# Reshaping a minibinder against an SseB-like protein

The surface this binder covers is made mostly of loops. One carries arginines and hydrophobic residues along an exposed stretch of backbone, another runs from a helix into a pair of glutamates, and a third presents small residues beside a hydrophobic patch on the strands. They belong to the target, a type III secretion system (T3SS) SseB-like protein from Micrococcales.

Target sequence: MEGTEIAADDAAFRSDSLASALEAQDTVAVALALRNDGVIVPLLDVEGPVQVRVFRRGDADKYMLLLFSSAATYVTMVPEESDHRVLKYDAATLLEFLQQNVGVLEAVWFDVAGPHAMQAAPEDVIAALELPRAE

Starting 92-residue minibinder: GKVTIRFFFRDEEQAEKMKEYAEGYKEDYPEFTARLYYPEKSVPEENAVYYLIVTVSKKDFEENLEEFNRLIEEDAEKYPAFGAFVDAPFIQ

The structures are modelled, and all effects on binding are predicted from them rather than measured. Each round makes substitutions in the template, the best binder so far, and is judged against it.

## The C-terminal loop and helix 3

Problem 1. What does A88Y+F90W do in the binder's C-terminal loop?

Solution. The pair is computed to be unfavorable, so the template stays. Y88 keeps alanine's backbone hydrogen bond to target V54 but no longer packs against V54 or F55. Position 90 leaves target L44 and Q51 for a patch that includes V54, Y63 and F97, while binder I91 loses touch with V54 and F97. The tryptophan may gain its contacts at its neighbor's expense.

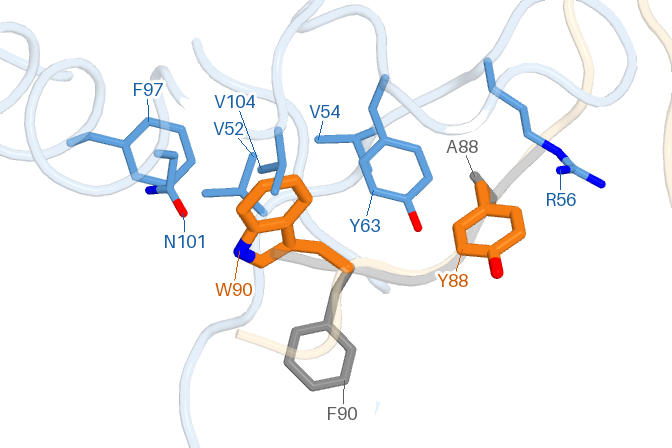
A88Y+F90W, with old side chains in gray, new ones in orange and target residues, including V54, Y63 and F97, in blue. The close-ups each come from a single predicted structure, whose polar contacts are dashed; some don't hold up in repeat predictions, and the text doesn't count them.

Problem 2. How does V86Y+I91L fare in the same loop?

Solution. It is computed to be unfavorable and is dropped. Y86 adds hydrogen bonds to target R56 and the G58 backbone. However, I91 had a backbone hydrogen bond to target V52 and lay against V54, Y63, F97 and N101, whereas leucine only grazes target Q51. That loss plausibly outweighs the new bonds.

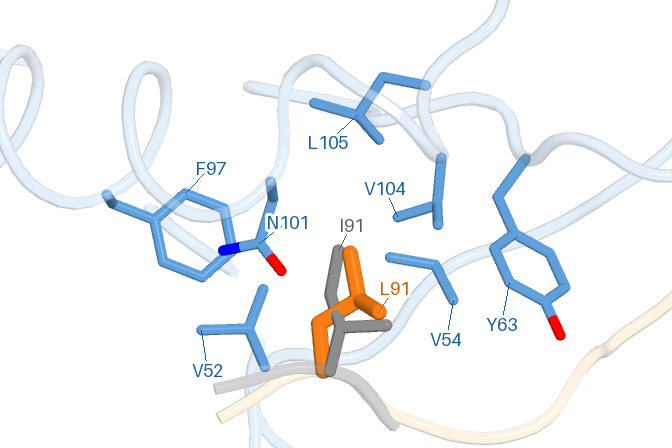
I91L beside target V52, V54, Y63, F97 and N101.

Problem 3. What follows from E73L in helix 3?

Solution. The substitution is computed to be favorable and enters the template. Glutamate hardly reached target R57 and G58, while leucine rests against R57. Arginine has a hydrocarbon stem below its charged tip, so a nonpolar neighbor may serve it better than an acid that forms no salt bridge.

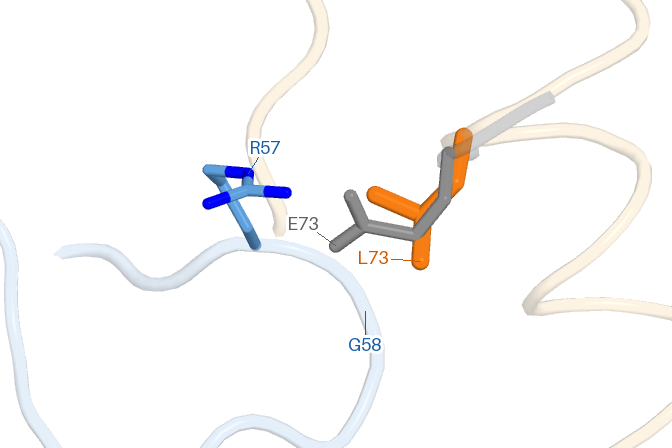
E73L with target R57 and G58.

## The sheet and its surroundings

Problem 4. What is the effect of R6V+V49I, in strand 1 and the loop before strand 3?

Solution. This pair is computed to be strongly unfavorable and is discarded. In the template, R6 forms salt bridges with target E80 and E81, and V49 sits against target A113 and G114. The variant cannot be placed reliably on the target, so lost charge pairing and crowding by isoleucine are only possible explanations.

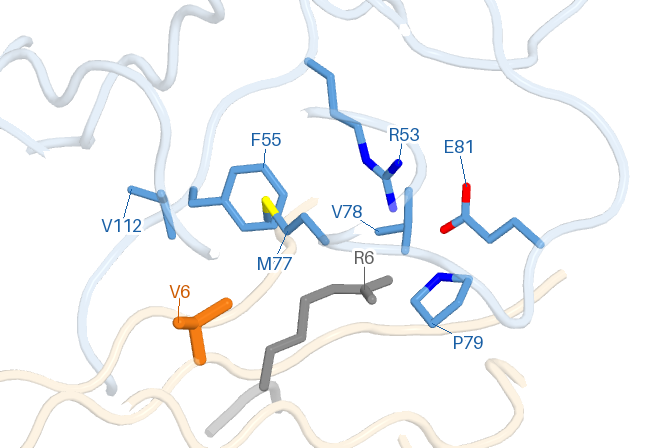
R6V near target R53, M77, V78 and E81.

Problem 5. How does the binder respond to R10T+A84E, in the loop after strand 1 and in strand 4?

Solution. The result is computed to be strongly unfavorable, and the template stands. R10 only brushed target G114 and P115, and A84 only brushed target R57. Such light contacts do not explain the setback, and the variant has no trustworthy bound arrangement to inspect.

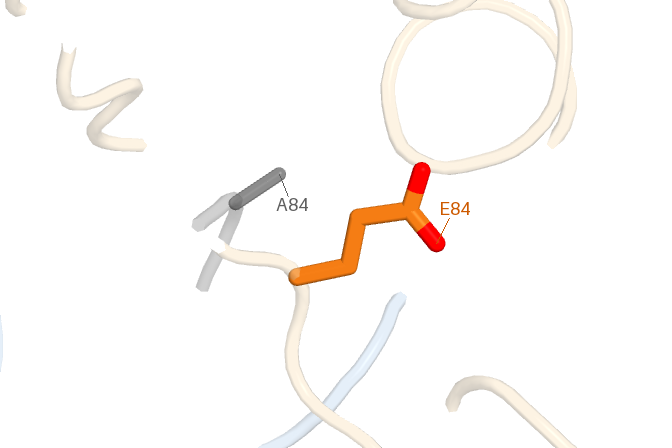
A84E, with the variant laid onto the template's pose and no target residue close enough to draw.

Problem 6. What happens with F8L+R10S, in and just after strand 1?

Solution. Together they are computed to be highly unfavorable, and neither is kept. F8 spanned target M77 and A113, but leucine reaches only A113, and S10 makes no lasting contact. Binder V49 and F82 also lose their packing against target A113. The smaller side chains seem to loosen a shared nonpolar cluster.

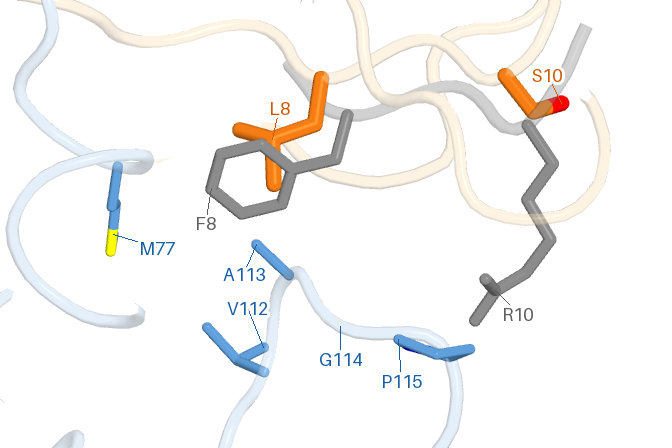
F8L+R10S with target M77 and the loop from V112 to P115.

Problem 7. Where does I53K+L73H, in strand 3 and helix 3, take the design?

Solution. It is computed to be strongly unfavorable and is set aside. H73 still lies against target R57. K53 gains a salt bridge to target E80 but gives up isoleucine's packing against P79, and binder Y51 shifts toward target E80, away from T76, M77 and A113. The new charge pair apparently fails to repay these changes, though histidine may share the blame.

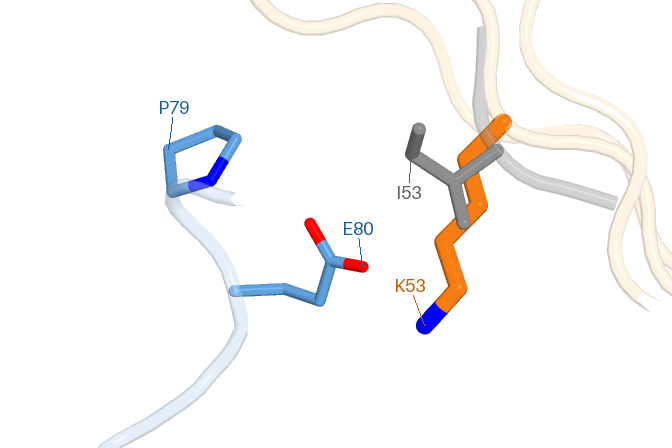
I53K next to target P79 and E80.

## Helix 3 and the strands

Problem 8. What does N69T do in helix 3?

Solution. On its own it is computed to be unfavorable, so N69 remains. Asparagine packs against target G58 and D59 and hydrogen-bonds to both the backbone and side chain of D59. Threonine scarcely meets either residue. It is also polar, but probably too short to replace the amide.

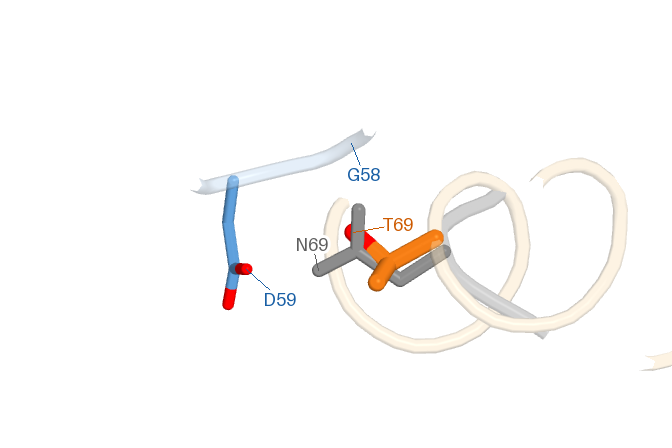
N69T with target G58 and D59.

Problem 9. How does V3A in strand 1 compare with the template?

Solution. It is computed to be about neutral and is not adopted. Neither valine nor alanine holds a contact with the target, which fits the lack of change.

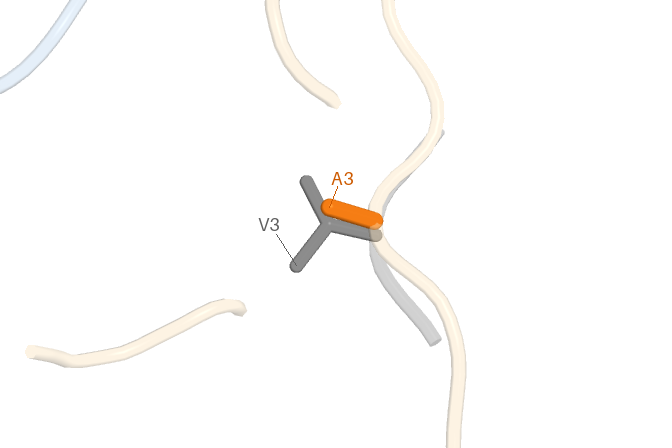
V3A, with no target residue near enough to draw.

Problem 10. What comes of Y29F+Y51R, in a loop and strand 3?

Solution. The pair is computed to be favorable, and both join the template. Position 29 has no stable target contact before or after. Y51 lay against target T76, M77, P79 and A113 and hydrogen-bonded to the A113 backbone. R51 keeps T76 and P79 and bonds to the T76 backbone, while binder R6 gains packing against target M77, and binder R10 against target P115. A long, positive hydrogen-bond donor may suit the end of this target helix, but arginine is not tested alone.

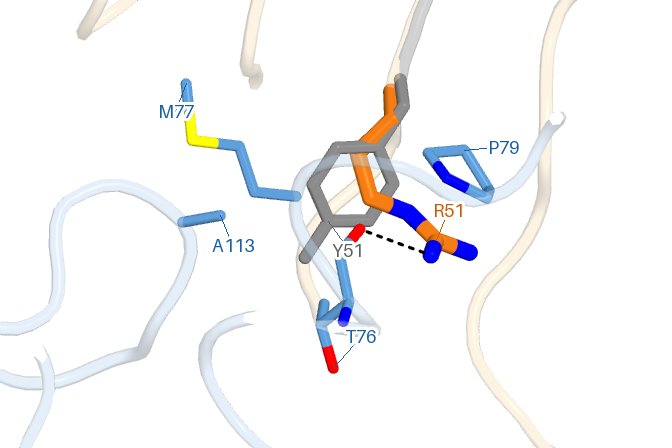
Y51R among target T76, M77, P79 and A113.

Problem 11. What is the effect of F8Y+N47I, in strand 1 and the loop before strand 3?

Solution. This combination is computed to be strongly unfavorable and is left behind. I47 touches target P115, as asparagine did. Y8 adds a hydrogen bond to the target M77 backbone but loses V112, and binder R6 loses its own bond and packing with M77. The hydroxyl may compete with R6, a cost that new hydrogen bonds from binder R10 and R51 do not appear to offset.

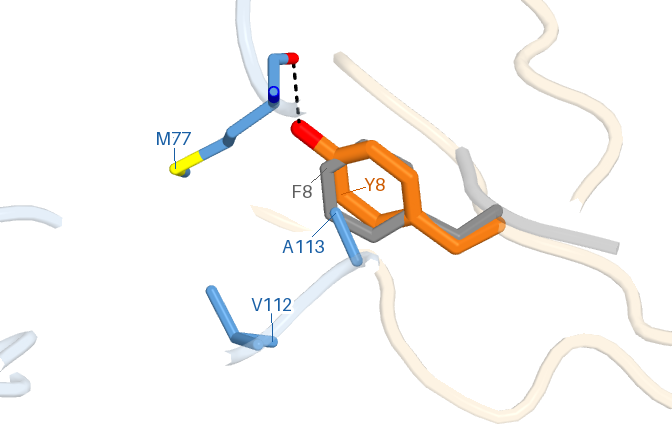
F8Y with target M77, V112 and A113.

## Along the target's arginine-rich loop

Problem 12. How does Y37K+V86Y fare, in strand 2 and the C-terminal loop?

Solution. It is computed to be highly unfavorable, leaving the template unchanged. Y86 again adds hydrogen bonds to target R56 and G58, but binder I72 loses target G58 and binder R6 loses target M77. Y37 covered target P79 and E80, whereas lysine only skims P79. Losing a ring against proline may be costly, though V86Y, now part of two unfavorable pairs, could also contribute.

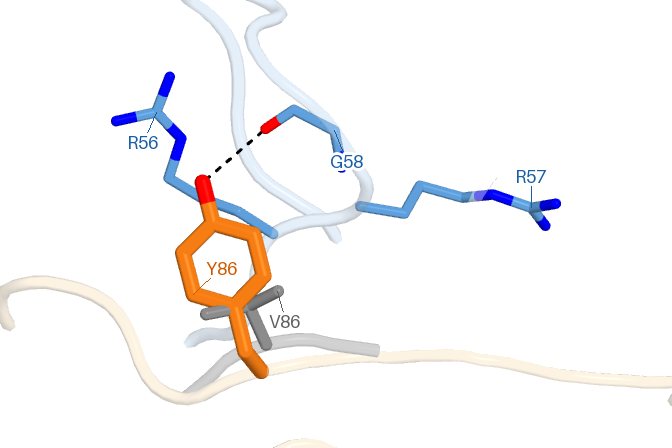
V86Y beside target R56, R57 and G58.

Problem 13. What does D87N do in the C-terminal loop?

Solution. The substitution is computed to be unfavorable, and D87 stays. Asparagine preserves packing against target F55 but loses the salt bridge to R53. It also removes a negative charge near target E81, so the attraction to R53 seems to matter more than that repulsion.

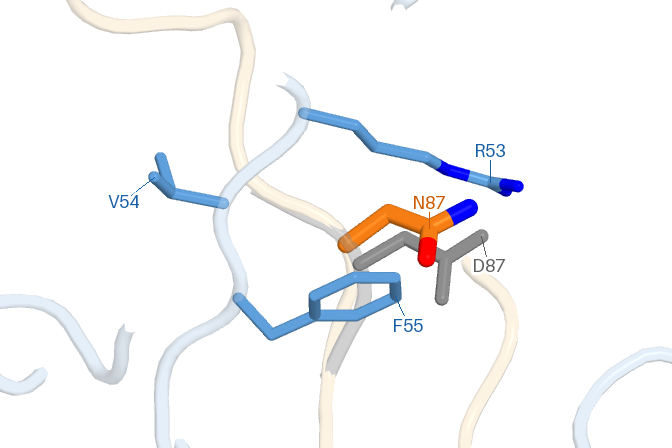
D87N with target R53, V54 and F55.

Problem 14. What about P89Y+F90M, further along that loop?

Solution. These are computed to be unfavorable and are not retained. Position 89 makes only glancing contact as either residue. F90 rested against target L44 and Q51, while methionine merely grazes the surface, and binder I91 loses its backbone bond to target V52 and its packing against Y63. Without the rigid proline and the ring at 90, the tail may be less settled.

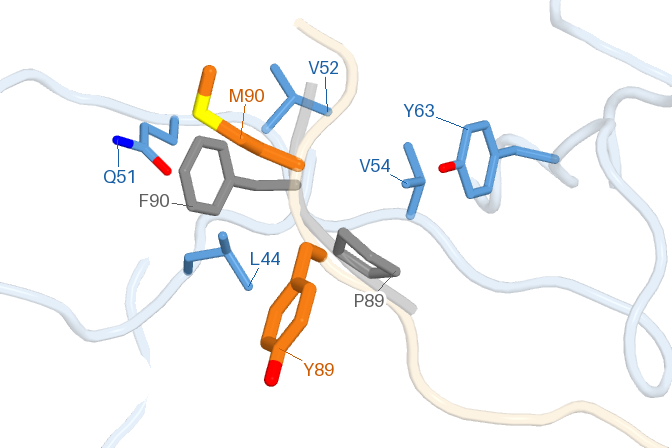
P89Y+F90M near target L44, Q51, V52, V54 and Y63.

Problem 15. What results from G83L+F85V in strand 4?

Solution. The pair is computed to be favorable and is carried forward. F85 packed against target F55, M64, W109 and V112, whereas the smaller valine touches F55 and R56. L83 reaches target R57 and W109, where glycine offered no side chain. Binder F82 gains target W109 and V112, and binder I72 gains target R57. Spreading nonpolar contact along the strand may fit better than concentrating it in one ring, though the two substitutions' contributions cannot be separated.

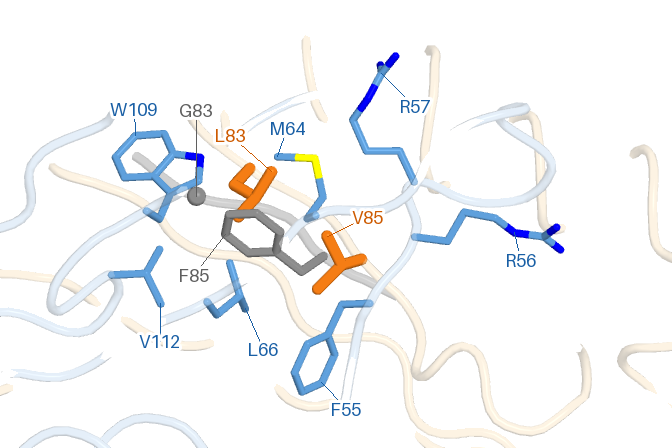
G83L+F85V with target F55, R56, R57, M64, W109 and V112.

Problem 16. How does R6Y in strand 1 affect the design?

Solution. It is computed to be roughly neutral, so the template keeps R6. Tyrosine gives up the salt bridges to target E80 and E81 and the bond to the M77 backbone. In exchange it hydrogen-bonds to target R53 and E81 and lies against F55, M77 and V78, while binder R35 forms a salt bridge with target E80. The two networks appear to balance.

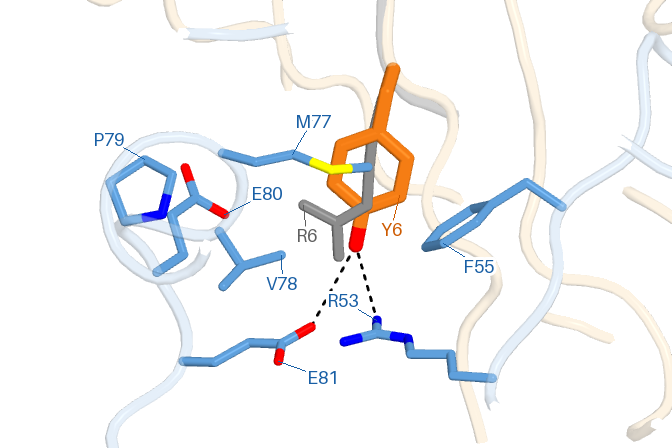
R6Y among target R53, F55, M77, V78, E80 and E81.

## The whole interface

The best design carries Y29F+Y51R+E73L+G83L+F85V and is computed to be far more favorable than the start.

Final sequence: GKVTIRFFFRDEEQAEKMKEYAEGYKEDFPEFTARLYYPEKSVPEENAVYRLIVTVSKKDFEENLEEFNRLILEDAEKYPAFLAVVDAPFIQ

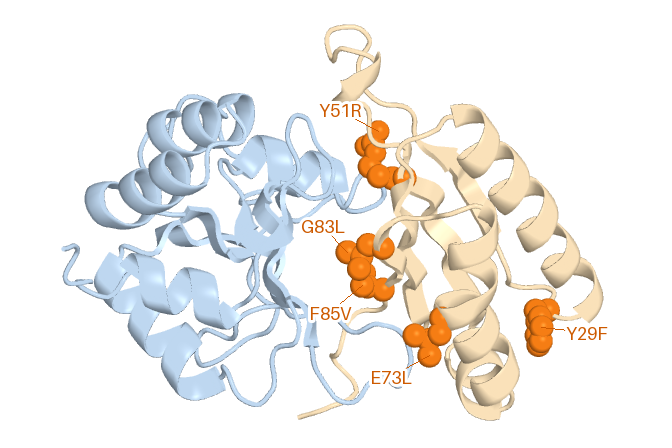
The final complex, with the target in pale blue, the binder in pale orange and side chains that differ from the start as orange spheres.

## What this target wants

Along the target's arginine-rich loop, the predictions favor backbone hydrogen bonds from binder positions 86 and 88 to target R56 and V54. Single substitutions give the clearest side-chain preferences: an acid at 87 for target R53, leucine at 73 against target R57, and asparagine at 69 for target D59. Leucine at 83 with valine at 85 is favored over the target's F55 and W109 patch.

On the binder's sheet, the evidence comes mostly from pairs and is less certain. It favors phenylalanine at 8 against target M77, tyrosine at 37 and isoleucine at 53 against target P79, and arginine at 51, introduced together with F29, near target T76. Position 6 accepts arginine or tyrosine, both able to pack and to reach target E81.

The predictions discourage shortening binder N69, neutralizing D87, and the tested pairs that rework positions 88 to 91, although 90 and 91 are not among the final design's main contacts. They also caution against adding a hydrogen bond or salt bridge without checking what packing the neighboring residues lose.